The target is flavin reductase.

Target sequence: MTTHGPVLPMWSCGGCGGPWPCATRRHELRAEFAGTPVSLALYMGSYLVWAAEDLTWVPAGLLHRRFLGWVR

Starting nanobody, numbered sequentially along the chain: QVQLVESGGGLVQPGGSLRLSCAASGFTSDKYEMGWYRQAPGKQRELVARFFSPGITIYADSVKGRFTISGDNAKNTVYLQMNSLKPEDTAVYYCNANELIRGSGGGLYHYWGQGTQVTVSS

Here is the predicted structure of the unmutated complex.
Amino acid sequence: MTTHGPVLPMWSCGGCGGPWPCATRRHELRAEFAGTPVSLALYMGSYLVWAAEDLTWVPAGLLHRRFLGWVR
Amino acid sequence: QVQLVESGGGLVQPGGSLRLSCAASGFTSDKYEMGWYRQAPGKQRELVARFFSPGITIYADSVKGRFTISGDNAKNTVYLQMNSLKPEDTAVYYCNANELIRGSGGGLYHYWGQGTQVTVSS
């Protein structure tokens, strides 16, 4: 279990205070999904959909980059 | 209080099938996703499958083509159909849920079941 989860409604990281997913959470997720980047993209894409309902003022391209741009 | 109750584990011969169920109660949000992890003796807990919706399911490479996760939204229940079981599938299978609670002070909350034993042996 991670302490680097999102705090709503701003989706900040509860552990470090920056935008979620933070650097720590990204590293944890890469480890969990090692060798399966498509699965990680699906996982983060689902959370992007949920986050978009809260972050209505953020342009979609920027949210997409934030949630998916680090997945490789 | 959110509770996750697993069922359907047991002993089965190689090549056999089992169906696991995980029934959730106590969610206060309609935004949640559920899945299965497993832990074999001497190994770390690993992802098996996750279910967001009928069109968004995730599988570990080791189970693709053999296991199918599905959900019944009306009953807050997910199922794991396990076919073509192998001895290496022997593990305790844990249900997990992540619930997004909105509003000020909201966040992502994690829940775990107690686990159900699956043993694949001749």

All structures and effects on binding described here were computed and have not been tested experimentally.

Bearing the K31Y, L108I and H110Y substitutions, the binder was predicted to bind the target much less strongly than the parent sequence, here the starting nanobody. In CDR1, tyrosine 31 still lay against the target's W50 but gave up the lysine's salt bridge to E53. In CDR3, isoleucine 108 kept the leucine's contacts with target P6 and Y47, and tyrosine 110 only grazed the surface. The binder's F52 also lost touch with target Y47, and its R102 with target L8. No one substitution could be blamed.

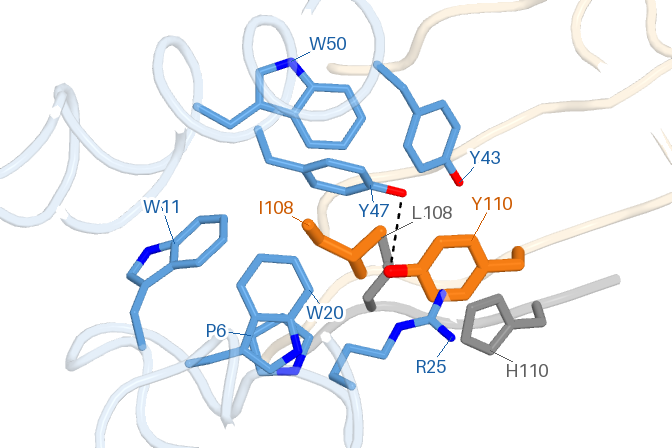
L108I and H110Y near target P6, R25, Y43 and Y47, with old side chains in gray, new ones in orange and target residues in blue. Dashes in these pictures mark polar contacts in a single prediction; the text follows the consensus of the predictions, so the two can differ.

Together, L100M and L108I in CDR3 were likely a major setback. Methionine 100 met the same hydrophobic target residues as leucine had (L8, W11 and W50), and isoleucine 108 again reached P6 and Y47. The losses lay elsewhere, as the binder's E33, F52 and R102 each gave up a contact. Even a conservative exchange alters side-chain shape, which may have disturbed how the neighboring loops sat.

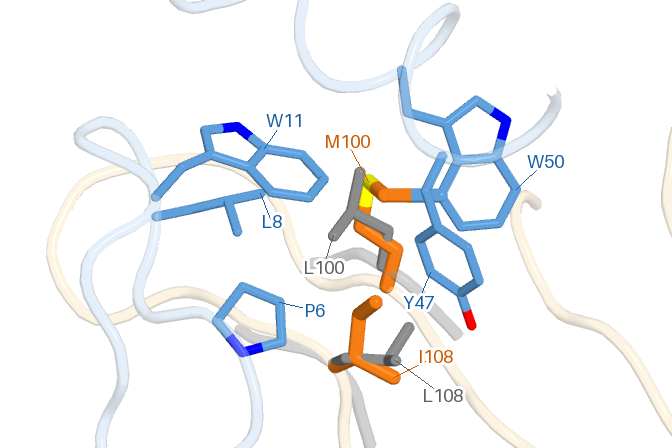
L100M and L108I with target P6, L8, W11, Y47 and W50.

The G107A variant was compared with the parent sequence, and its modeled binding was judged worse. This CDR3 glycine had brushed target P6 and L8, whereas alanine brushed T2 and T3, and the whole binder shifted. Some new packing appeared, but the salt bridge from binder R102 to target E53 was lost, as was the contact from binder R50 to target Y43. One added methyl group was apparently enough to reseat the binder.

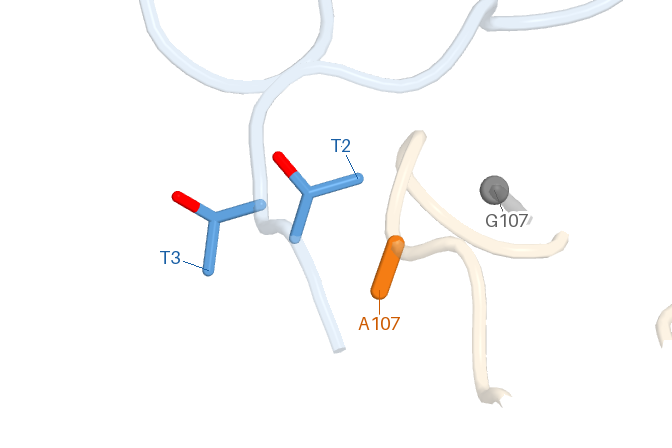
G107A near target T2 and T3, with the old binder laid onto the new pose.

The combination of K31F, F52Y and R102H sharply lowered predicted affinity. In CDR3, R102 had formed salt bridges with target E53 and D54 and a hydrogen bond to the W50 backbone. Histidine, shorter and mostly uncharged, kept only packing against L8 and W50. Phenylalanine 31 could not pair with E53 either, while tyrosine 52 in CDR2 left target S46 and Y47 for E32 and F33. Losing every salt bridge to this acidic patch was a plausible cause, though the substitutions were not separated.

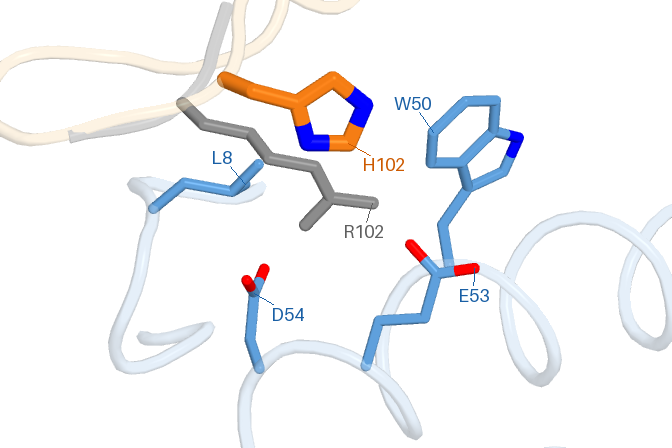
R102H beside target L8, W50, E53 and D54.

With S104E and G105V in CDR3, the binder was expected to hold the target less tightly. Neither serine nor glutamate at 104 made a steady contact, and valine lost the glycine's faint touch on target L8. New contacts from binder D61 and W112 to target T36 and M1 did not compensate. The contacts explained little, although a branched valine may have restricted this glycine-rich loop.

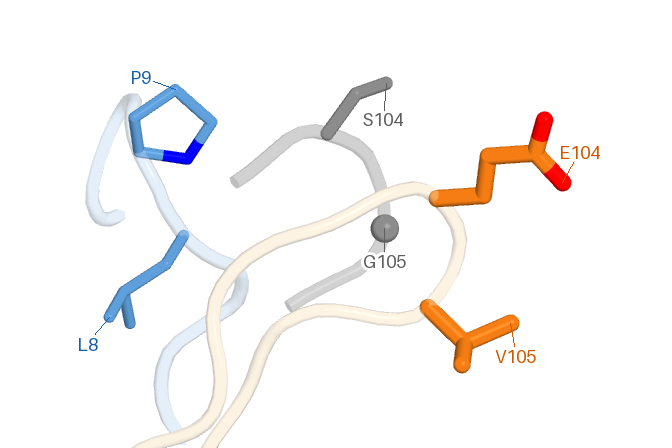
S104E and G105V near target L8 and P9.

Pairing L108I with H110Y was probably a large step backward. Isoleucine retained target P6 and Y47, and tyrosine rested on T2, which histidine had hardly reached. Once more, binder F52 lost target Y47 and binder R102 lost target L8. All three variants containing L108I shared these two losses, which cast suspicion on isoleucine's branching next to the backbone, although it was never tested alone.

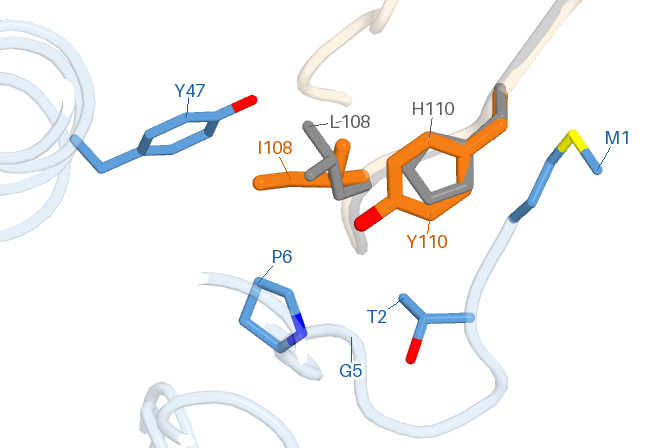
L108I and H110Y with target T2, P6 and Y47.

Set against the parent sequence, the variant with K31Y and G107Q was predicted to bind better. Tyrosine 31 lay against target W50 and E53 and replaced the lysine's salt bridge with a hydrogen bond to E53. An aromatic ring tipped with a hydroxyl suits a tryptophan beside a carboxylate. Glutamine 107 only skimmed target P6, but nearby binder G105 gained a backbone hydrogen bond with target L8. Both substitutions were carried forward into the new parent sequence.

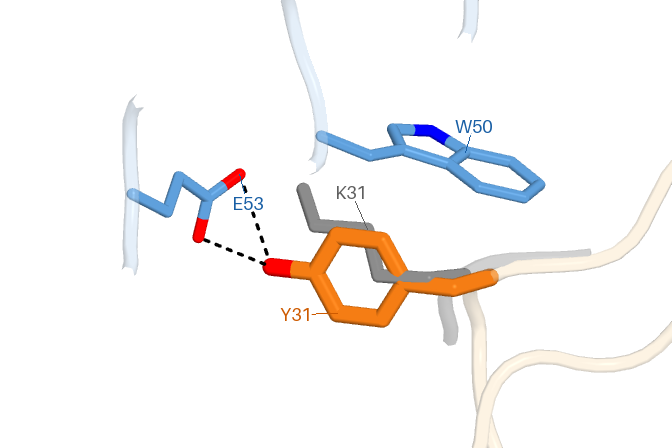
K31Y beside target W50 and E53.

Introducing Y32T, F52L and I58P reduced computed affinity greatly. Position 32 in CDR1 had only a marginal contact with target W50 before and after. In CDR2, leucine 52 kept target Y43 and S46 but lost Y47, and proline 58 kept S39 and L42 but lost Y43. CDR2 thus covered less of this helix. Proline also lacks a backbone NH and may have distorted the binder's strand.

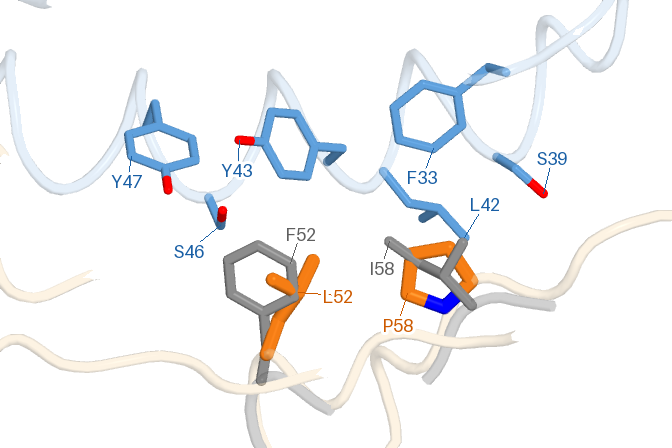
F52L and I58P with target S39, L42, Y43, S46 and Y47.

Carrying F52G, I58L and L108N, the binder was predicted to bind far more weakly. No reliable bound arrangement emerged, so the new contacts could not be read. In the parent sequence, these three hydrophobic side chains had together covered target P6, S39, L42, Y43, S46 and Y47. Removing one, reshaping another and making the third polar may have weakened CDR2 and CDR3 at once.

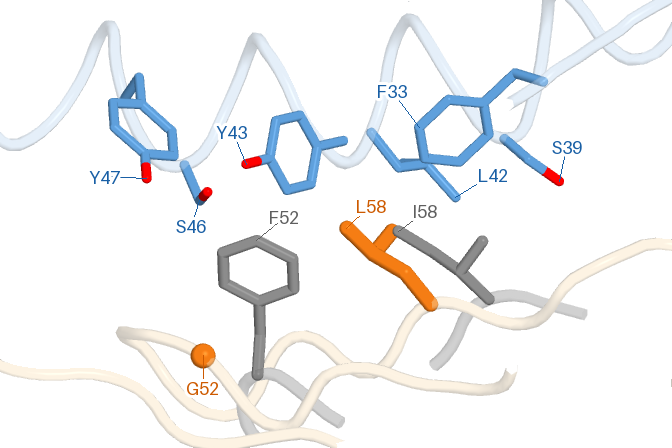
I58L and F52G with target S39, L42, Y43, S46 and Y47.

S104A together with Q107G was likely a serious loss. Alanine gave up the serine's light contacts with target L8 and P9, while the restored glycine skimmed P6, V7 and L8 where glutamine had skimmed only P6. Such small differences did not account for the size of the drop.

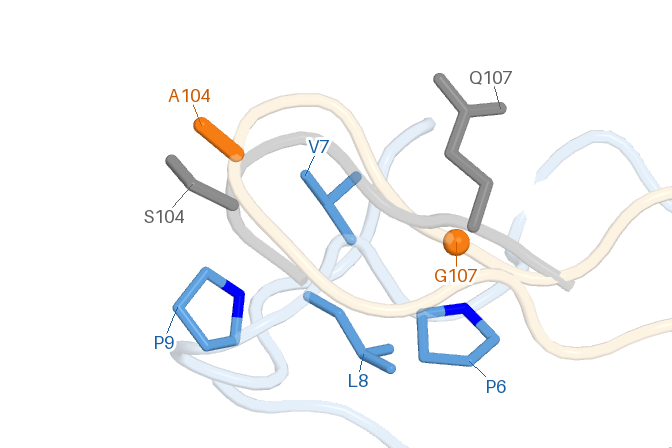
Q107G and S104A near target P6, V7, L8 and P9.

When the E33D variant was weighed against the parent sequence, its modeled binding came out much worse. This CDR1 glutamate had hydrogen-bonded to target Y47 and rested against Y47 and W50. With aspartate, the binder could not be placed on the target with any certainty. The charge was unchanged, so the shorter reach, by one methylene, was the probable difficulty among these neighbors.

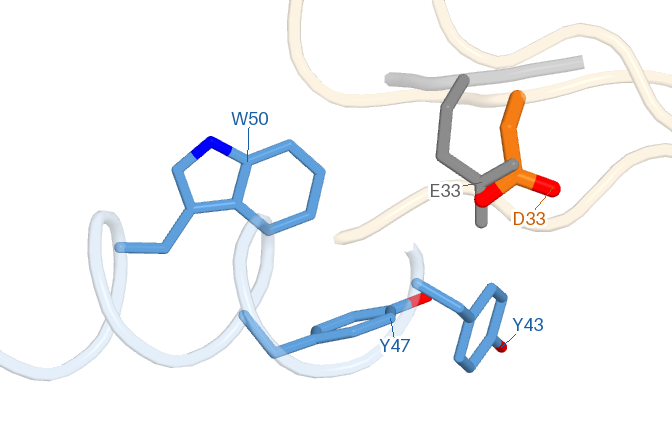
E33D with target Y43, Y47 and W50.

On its own, F52I raised predicted affinity. Phenylalanine had pressed against target Y43, S46 and Y47, whereas isoleucine made only glancing contact with Y43 and S46. Meanwhile, binder E33 gained a hydrogen bond to target Y43. Removing the ring may have let the glutamate reach that hydroxyl, showing that a side chain can touch less and still help. F52I joined the parent sequence.

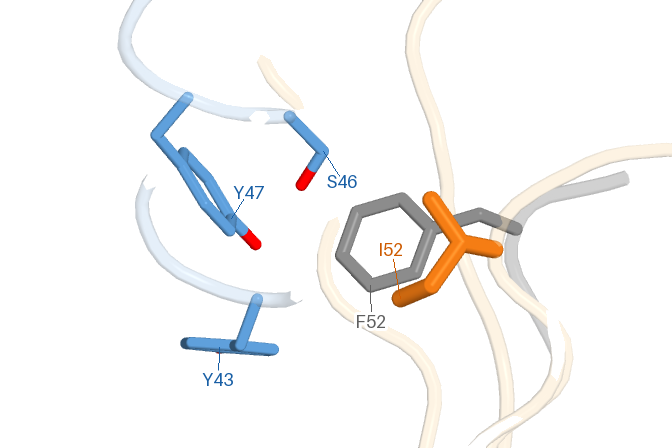
F52I beside target Y43, S46 and Y47.

With Y31R, R102K and S104W in place, the binder was expected to bind much less well. Arginine 31 kept target W50 and made a salt bridge to E53, and tryptophan 104 settled against target P9. Lysine 102, however, merely grazed target L8, losing the arginine's salt bridge to D54 and hydrogen bond to the W50 backbone. Binder E33 also lost its bond to target Y43. The losses at 102 suggested that positive charge could not stand in for the guanidinium group, which can bond in several directions at once.

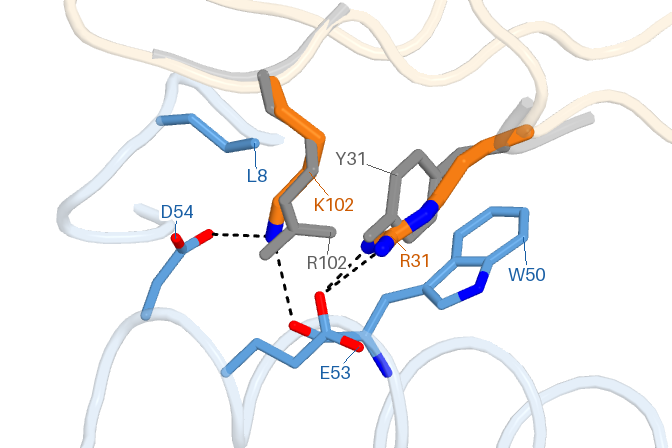
R102K and Y31R with target L8, W50, E53 and D54.

The CDR3 pair G103S and L108Y was in all likelihood a severe setback. Glycine 103 had lightly touched target L8 and P9, and leucine 108 had fitted against P6 and Y47. The variant yielded no trustworthy complex. Tyrosine may have been too bulky for the leucine's place, or serine may have hindered the loop's turn.

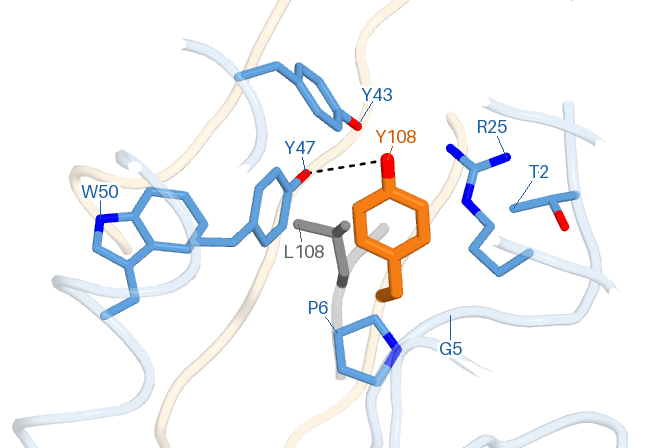
L108Y with target P6, Y43, Y47 and W50.

Compared with the parent sequence, the Q107G variant was judged a weaker binder in the model. Glutamine had just reached target P6, and glycine just reached P6 and L8, so direct contacts offered no explanation. This lone reversal did show that glutamine contributed, perhaps through the conformation of CDR3. Alanine's earlier result suggested that not just any side chain would serve.

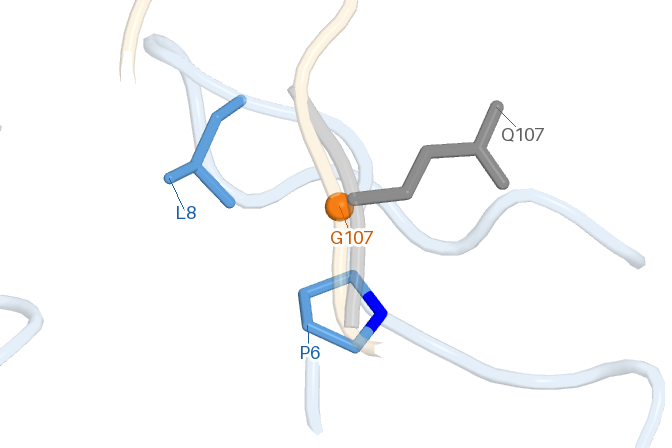
Q107G near target P6 and L8.

Combining E33D, I52Q and S104W increased predicted affinity. Aspartate 33 kept the hydrogen bond to target Y47 but lost the one to Y43. Glutamine 52 went beyond the isoleucine's light touch, lying against target Y43 and hydrogen-bonding to S46, while tryptophan 104 rested on target P9, a favorable pairing of rings. Binder S53 also gained contact with target W50, and binder N98 a hydrogen bond to target Y47. E33D had fared badly alongside F52, so its effect apparently depended on its neighbors. All three substitutions were kept, and none could be credited alone.

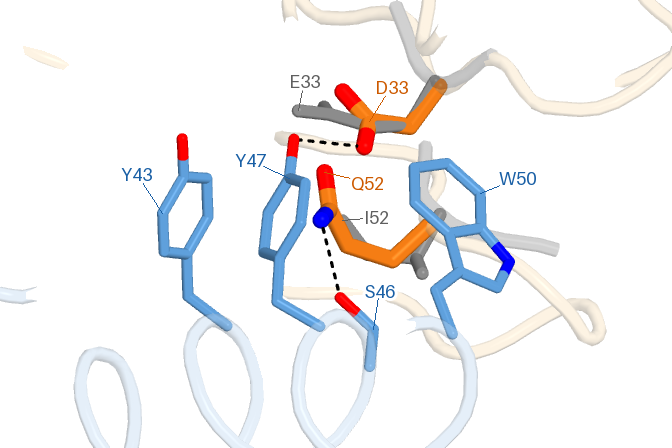
E33D and I52Q with target Y43, S46, Y47 and W50.

This last variant was the best overall. It differed from the start by K31Y, E33D, F52Q, S104W and G107Q, and was predicted to bind far better, with a confidently modeled interface.

Final sequence: QVQLVESGGGLVQPGGSLRLSCAASGFTSDYYDMGWYRQAPGKQRELVARFQSPGITIYADSVKGRFTISGDNAKNTVYLQMNSLKPEDTAVYYCNANELIRGWGGQLYHYWGQGTQVTVSS

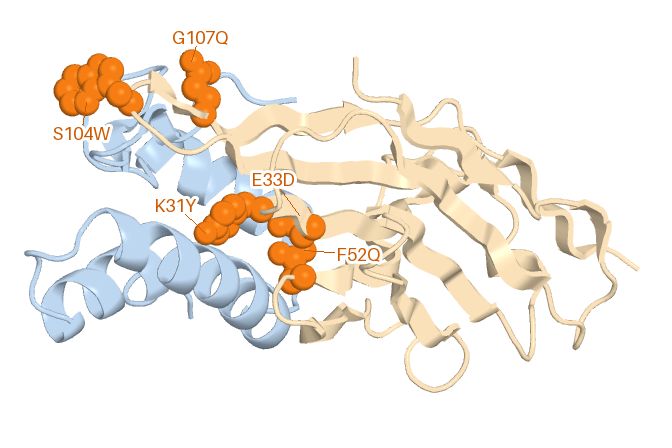
The final complex, with the target in pale blue, the binder in pale orange and side chains that differ from the start as orange spheres.

Taken together, the predictions favored a binder that covered the target's helical face from S39 to D54 while CDR3 held the segment from P6 to W11. At the acidic end, they favored binder R102 for target D54 and the W50 backbone, and binder Y31 for target W50 and E53. Around target Y43, S46 and Y47, the preferred side chains were hydrogen-bonding ones, binder D33, Q52 and N98, with aspartate succeeding only in combination. Hydrophobic contact came from binder I58 on target S39, L42 and Y43, binder L100 on target L8, W11 and W50, and binder L108 on target P6 and Y47. The framework added Y37 against target E32 and L47 against target F33.

Within CDR3, the best model had tryptophan at 104 and glutamine at 107, with glycines 105 and 106 bonding to the backbone of target L8. The predictions argued against alanine or glycine at 107 and against E33D alone beside F52. They also disfavored every variant that replaced binder I58, L100, R102, L108 or the glycines at 103 and 105, even conservatively, although those replacements always came with other substitutions.